The target was a polyketide cyclase from Paenibacillus, possibly a single domain of the full protein. Its binding site combined a largely hydrophobic helical face with neighboring strand and loop residues, bordered by positively charged side chains.

Target sequence: MKHHYLFVSSWTIGTPREQLWELADHIENIDFWDNVNFEKVEQGSGPEGIGDVFRCTFKTKMLFRLSILLKVTDKQKPDQFTLEVEGPLSGIGTCFMSKTDDGQSTMLRCEWKVRIHHRLLRTANRAMRPVYIWSHDKVMDEGVYGLARQLNAEVTNAHHETTIYR

Starting binder, an 89-residue helical minibinder: SNEEGMRIFRKSAHKIPKGIRKKLLRIGIKFLKEAKNNPDFNVENYHPPDLDAKESRLFLQVVQFFILVQLAGGDIDEAIAFLEELLAE

Backbone model:
């Protein structure tokens, strides 16, 4: 059974949007995730890093490794960026950053529309769908908490919503 | 925390007939202990012996669960303890 997952996640982060953008724009220089690594593997020909390709590798203690390629296809600093996902997961991710009324916090919203192709994971039945959603939401939370810690910022209003399509 | 993922797994496990469930839990515990203690372990090549086709499909769900828990930062010792608790029920 082949399904698309639409993951929509949002947080409020206690930092000005420009600070969050600058940290996210240099994700390969960040060392806050114990089991996740970002490596730039291709320099794009477009302006401001459009076309750059990063390899994102998730590692486990069981020697399982999941590596995806993230290609930067659009940037509208400091409002949003779009990534194309290729590999054992494929699809599109878009992150939106808007400021709060007082400008001291950022409302971050990330939308990921992906399919799972990995040999061990692609045949998930309906009973496994909640586990997939929970795992994705946990990974996203840990990433955002890591970014916020590096900025000495608090995270509030974490919210996750997932839709599954055929 | 891992509590939500484990709650989901427990619910799914109880849909499996008790005899088959206990067999798969024993194999699952052995799988996790081997993964913990074997530096050459590769989950993608693990093939437990003596499973029929139905049992193999159900065991794939156990493998998927633990891959997903590990990606979310889960502790393998906690996972082993959890399966041992389910086996005792």
């Amino acid at each position: 059974m082949k399904h698309h997952y639409l993951f929509v996640s949002s947080w409020t982060i206690g930092t000005p949007r420009e600070q969050l953008w600058e940290l996210a724009d240099h994700i390969e220089n960040i060392d806050f995730w114990d089991n996740v690594n970002f490596e730039k593997v291709e320099q794009g020909s477009g302006p401001e890093g459009i076309g750059d390709v990063f390899r994102c590798t998730f590692k486990t203690k069981m020697l399982f490794r999941l590596s995806i390629l993230l290609k930067v296809t659009d940037k509208q600093k400091p409002d949003q960026f779009t990534l194309e996902v290729e590999g054992p997961l494929s699809g599109i991710g878009t992150c939106f950053m808007s400021k709060t009324d007082d400008g001291q916090s950022t409302m971050l919203r990330c939308e990921w529309k992906v399919r799972i192709h990995h040999r061990l994971l692609r045949t998930a039945n309906r009973a496994m769908r909640p586990v997939y959603i929970w795992s994705h939401d946990k990974v996203m939370d840990e990433g955002v908490y890591g970014l916020a810690r590096q900025l000495n910022a608090e995270v509030t209003n974490a919210h996750h919503e997932t839709t599954i399509y055929r | 925390s891992n509590e939500e993922g484990m709650r989901i797994f427990r619910k799914s496990a109880h849909k499996i007939p008790k005899g088959i469930r206990k067999k798969l839990l024993r194999i699952g515990i052995k799988f996790l202990k081997e993964a913990k203690n074997n530096p050459d372990f590769n989950v993608e090549n693990y093939h437990p012996p003596d499973l029929d086709a139905k049992e193999s499909r159900l065991f794939l769900q156990v493998v998927q669960f633990f891959i997903l828990v590990q990606l979310a930062g889960g502790d393998i010792d906690e996972a082993i303890a959890f399966l041992e608790e389910l086996l005792a029920e």

The target's helical face included A127, M128, V131, W134, S135 and K138. Beside it lay a patch formed by F58, T60, M62 and F64, and a loop bearing H118, R119, L120 and L121. All structures and binding outcomes described here were computed, and none was measured.

## Design 1: position 67

With I to M at position 67, predicted affinity decreased. In the binder's third helix, I67 had rested against target F64, L120 and L121, whereas the mutant could not be placed reliably. A branched side chain may fit this hydrophobic cluster better than flexible methionine. The starting binder remained the baseline.

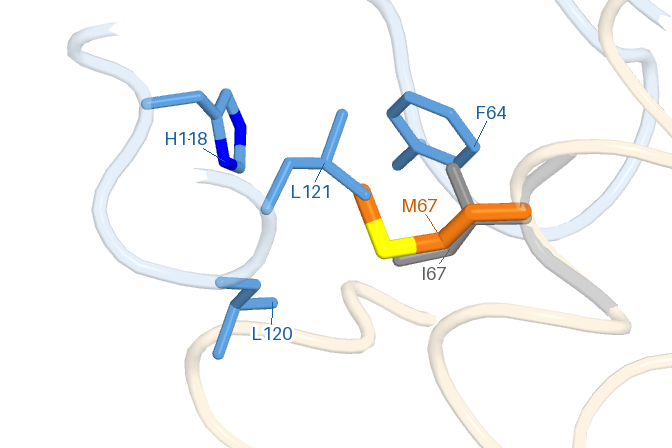
I to M at position 67, with the old side chain in gray, the new one in orange, and target F64, H118, L120 and L121 in blue. Throughout, dashed lines are the polar contacts of just the one model drawn; only those that persist from model to model count as bonds in the text.

## Design 2: position 44

The mutation E to M at position 44 was predicted to be damaging and was dropped. This binder loop residue had formed a salt bridge with target R119 and touched L120. No dependable binding mode emerged for the mutant, so the role of the lost charge was uncertain.

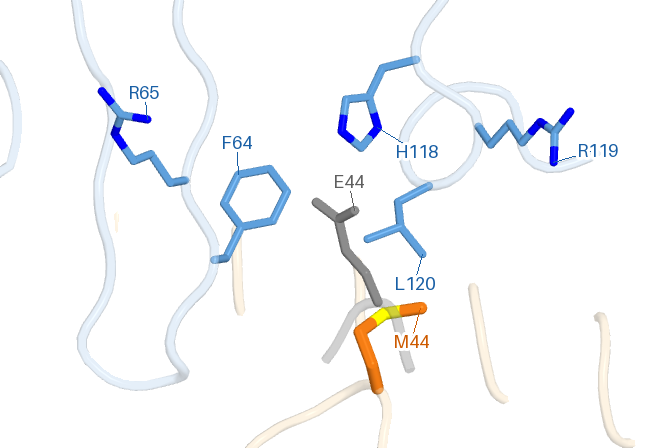
E to M at position 44, near target F64, H118, R119 and L120.

## Design 3: position 66

Changing F to A at position 66 greatly increased predicted affinity and set a new baseline. The phenylalanine, in helix 3, had made no stable target contact, and alanine only grazed target M62. Elsewhere, binder I8 gained contact with target W134 and binder F9 with target M128 and V131, while binder F65 loosened from V131. Removing the bulky ring may have let helix 1 settle more closely against the target.

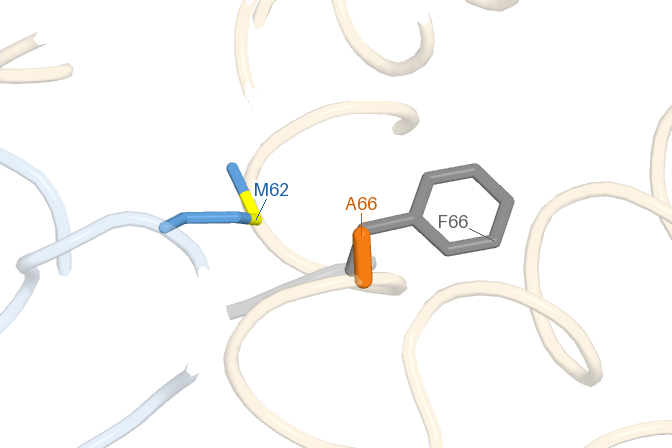
F to A at position 66, beside target M62.

## Design 4: positions 2 and 65

Together, N to T at position 2 and F to Y at position 65 were computed to be strongly unfavorable, and neither was kept. In helix 1, N2 had lain against target W134 and K138, but threonine only brushed W134. Either ring at position 65 scarcely reached target M128 and V131. Packing on target M62 and F64 also diminished, although binder Q61 gained a hydrogen bond to target N125. The pair alone could not show which mutation was responsible.

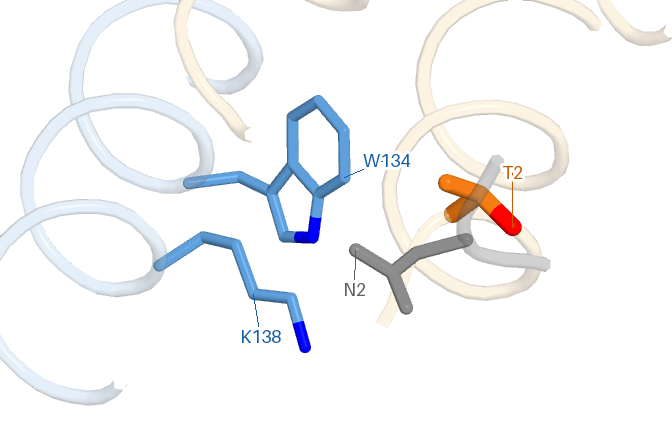
N to T at position 2, with target W134 and K138.

## Design 5: position 45

Predicted affinity hardly moved with N to H at position 45, so the baseline stood. Neither residue at this loop position engaged the target steadily, and a new hydrogen bond from the binder's S1 backbone to target W134 brought no evident benefit.

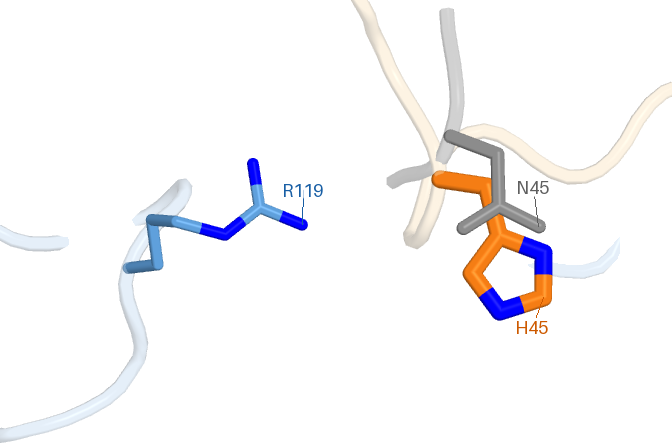
N to H at position 45, with target R119.

## Design 6: position 72

The predicted effect of A to E at position 72 was strongly negative, and the mutation was discarded. In helix 3, A72 had nestled against target W134 and K138, its backbone hydrogen bonding to the lysine. The mutant gave no reliable complex. Glutamate was probably too large or too polar for this close approach, despite the positive charge nearby.

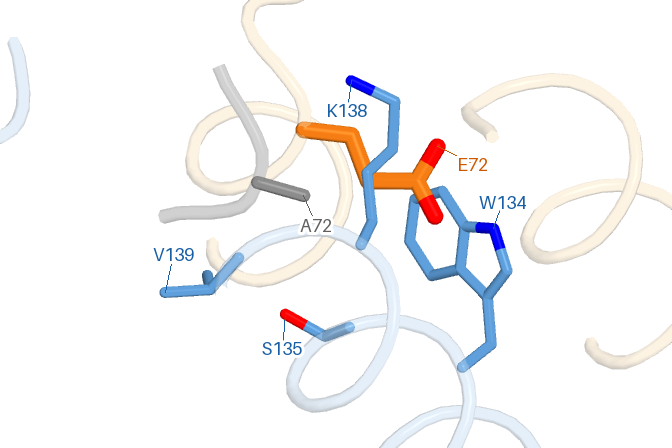
A to E at position 72, overlaid on the earlier design's pose, with target W134, S135, K138 and V139.

## Design 7: position 4

Mutation of E to M at position 4 was predicted to be tolerated, without a gain, and was not retained. Both side chains leaned from helix 1 onto target W134, suggesting that glutamate's methylene groups already supplied adequate packing.

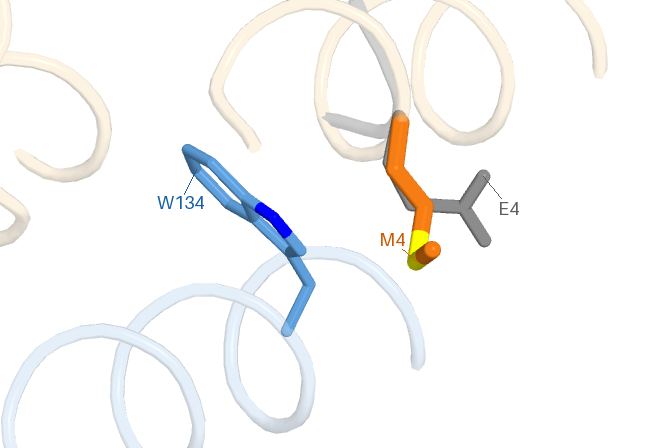
E to M at position 4, beside target W134.

## Design 8: positions 12 and 31

Predicted affinity increased with S to I at position 12 and F to M at position 31, and both entered the baseline. In helix 1, S12 had touched target A127 and hydrogen bonded to its backbone. Isoleucine gave up that bond but covered both A127 and M128. In helix 2, position 31 exchanged a faint contact with target M62 for one with L63. Broader hydrophobic packing was a plausible explanation, but neither mutation was tested alone.

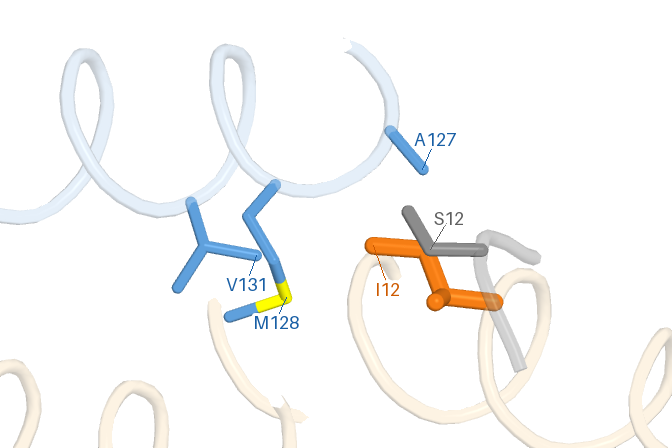
S to I at position 12, with target A127, M128 and V131.

## Design 9: position 4

On the updated baseline, E to M at position 4 was again computed to be neutral and was left out. Methionine preserved the contact with target W134, and added packing between binder L71 and target T60 made no appreciable difference.

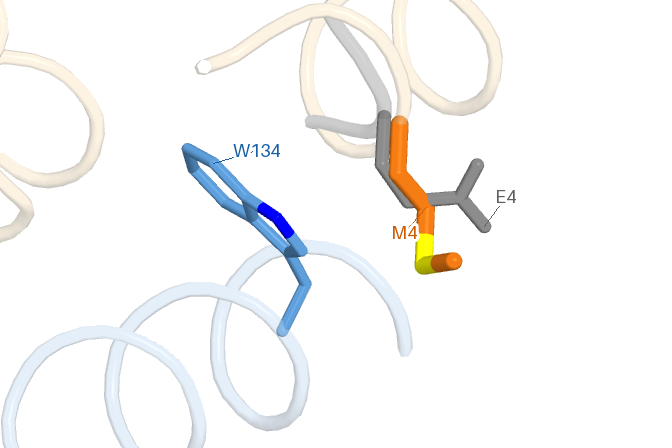
E to M at position 4, shown with target W134.

## Design 10: position 5

Changing G to E at position 5 sharply decreased predicted affinity, so glycine stayed. In helix 1, G5 had only skimmed target W134. Glutamate pressed against V131 and W134 and hydrogen bonded to W134 and S135. However, binder N2 and A72 lost their hydrogen bonds to target K138, and binder V69 lost contact with W134. The added side chain apparently wedged the surrounding interface apart, costing more than its own contacts contributed.

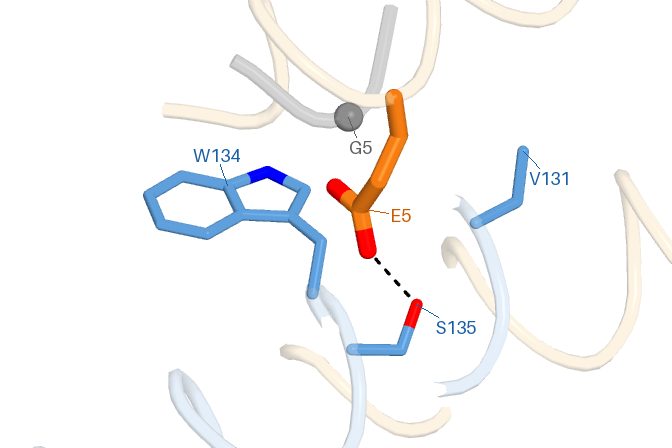
G to E at position 5, with target V131, W134 and S135.

## Design 11: position 36

The mutation K to A at position 36 left predicted affinity essentially unchanged and was not adopted. Both residues in helix 2 made only glancing contact with target M62, so the long lysine side chain probably contributed little.

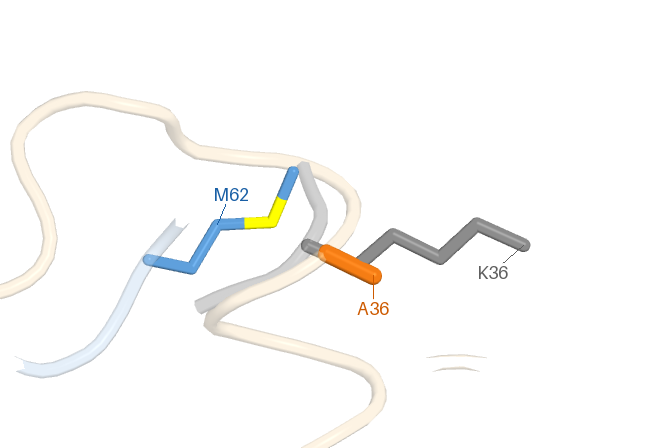
K to A at position 36, near target M62.

## Design 12: positions 4 and 44

Combining E to V at position 4 with E to L at position 44 had a neutral predicted effect, and the baseline held. Valine still met target W134. Leucine kept contact with target L120 but lost glutamate's interactions with H118 and the backbone hydrogen bond to R119, while binder L71 gained target T60. A charge at position 44 thus seemed dispensable in this setting. The contacts did not explain why methionine had fared worse in the starting binder.

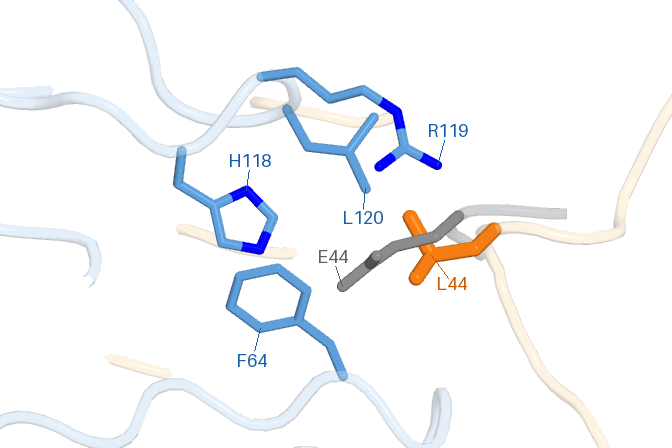
E to L at position 44, with target F64, H118, R119 and L120.

## Design 13: position 61

A change of Q to L at position 61 was predicted to be tolerated but offered no advantage, and glutamine remained. From helix 3, it had contacted target M128, while leucine reached both M128 and N125. The site appeared to accept a polar or a nonpolar side chain.

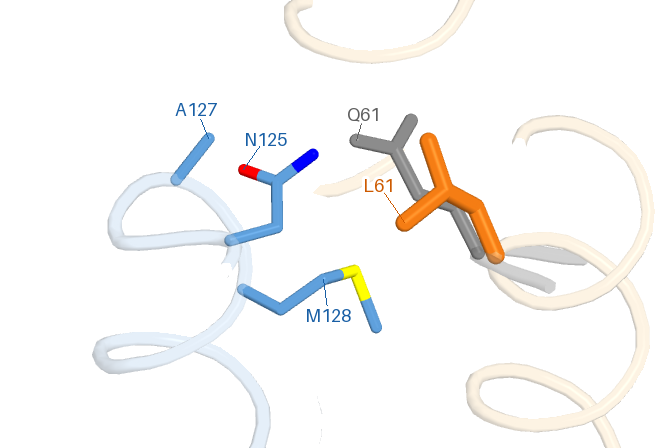
Q to L at position 61, with target N125, A127 and M128.

## Design 14: position 1

With S to Y at position 1, predicted affinity stayed level and the baseline was unchanged. The terminal serine had grazed target K138, whereas tyrosine found no steady partner. Binder Q70 and L71 gained packing on target M62 and T60, respectively, but L71 left F58, and the hydrogen bonds from binder N2 to target K138 and binder E44 to target H118 disappeared. These shifts may have been minor or offsetting.

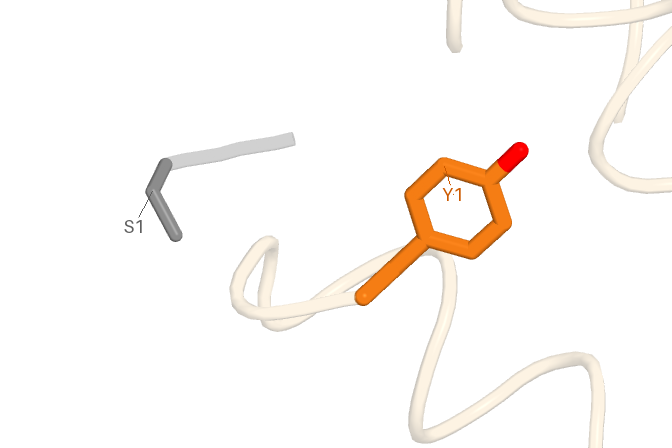
S to Y at position 1, with the old binder overlaid on the new pose and no target residue near enough to draw.

## Design 15: position 69

The mutation V to F at position 69 was predicted to be advantageous and joined the baseline. Both residues in helix 3 lay against target W134, but phenylalanine offered a broader, aromatic surface that probably suited the indole ring better. Binder L71 also gained contact with target T60, although that contact had appeared in neutral designs and was unlikely to explain the gain alone.

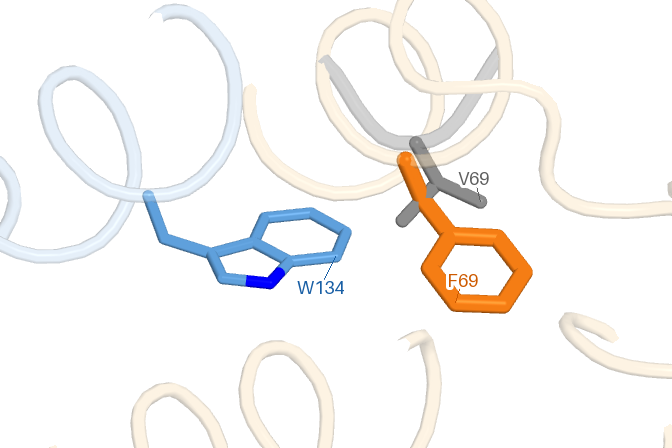
V to F at position 69, beside target W134.

## Design 16: position 65

On its own, F to Y at position 65 was computed to be neutral and was not carried forward. Both rings made only marginal contact with target M128 and V131. This pointed toward the threonine at position 2 as the liability in design 4, although the baseline had changed in between.

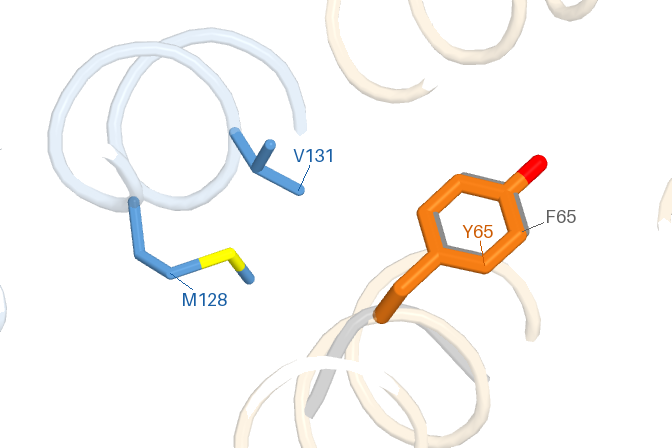
F to Y at position 65, with target M128 and V131.

## Design 17: position 14

Changing H to K at position 14 had no clear predicted effect, and histidine was kept. Neither side chain at this helix 1 position made lasting contact with the target, consistent with a location outside the interface.

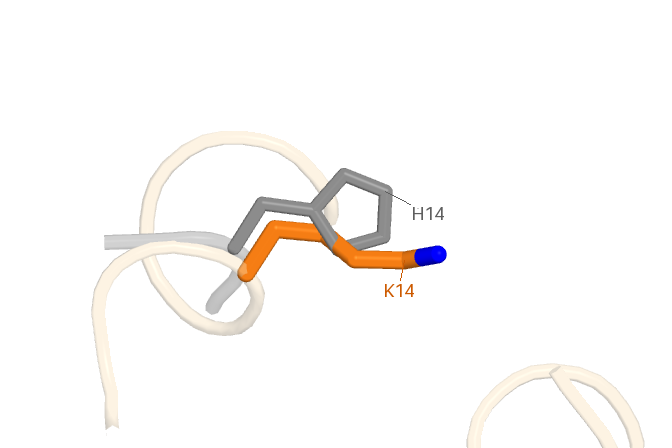
H to K at position 14, with no target residue close enough to show.

## Design 18: position 42

Predicted affinity was much the same after N to F at position 42, and the baseline was retained. Like asparagine, phenylalanine in this binder loop merely brushed target M62 and L63, so its extra hydrophobic surface apparently went unused.

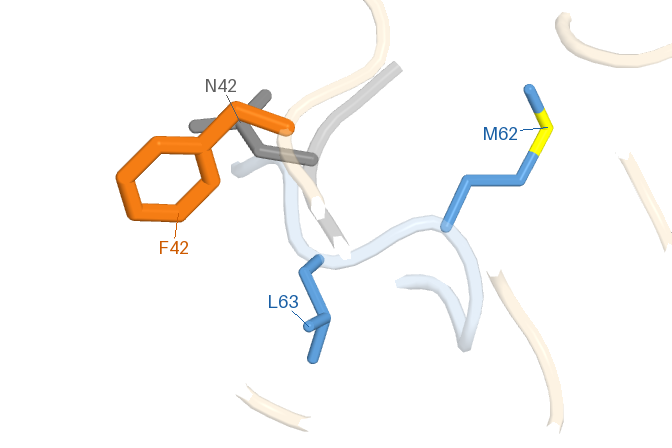
N to F at position 42, near target M62 and L63.

## The resulting interface

The best design carried F to A at position 66, S to I at position 12, F to M at position 31 and V to F at position 69. Its predicted affinity was far above that of the starting binder, and its interface was modelled with confidence.

Final sequence: SNEEGMRIFRKIAHKIPKGIRKKLLRIGIKMLKEAKNNPDFNVENYHPPDLDAKESRLFLQVVQFAILFQLAGGDIDEAIAFLEELLAE

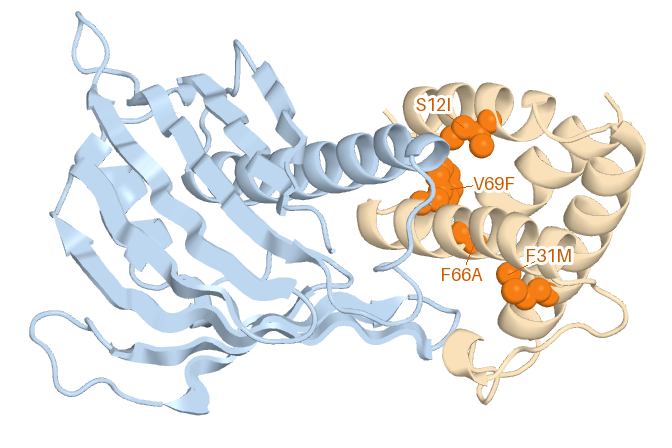
The whole final complex, with the target in pale blue, the binder in pale orange and the side chains that differ from the start as orange spheres.

The predictions favored a hydrophobic interface centered on the binder's third helix. Branched I67 and L71 together covered target F58, T60, F64, L120 and L121, binder L68 met target V131 and Y132, and aromatic F69 lay against target W134. From helix 1, nonpolar I8, F9 and I12 covered the target's helical face between A127 and W134, while binder M31, L32, A35, F41 and V43 gathered around target M62. Polar binder residues N2, E44, Q64 and Q70 added hydrogen bonds, though not all appeared essential.

Small residues mattered as well, with the predictions favoring alanine at binder positions 66 and 72 and glycine at 5. They disfavored a bulky ring at 66, glutamate at 5 or 72, methionine at 67 or 44 in the starting binder, and possibly threonine at 2. The mutations tried at positions 1, 4, 14, 36, 42, 45, 61 and 65 offered no predicted gain. Overall, the modelled target rewarded nonpolar surface where there was room for it, and small side chains where the helices needed to approach closely.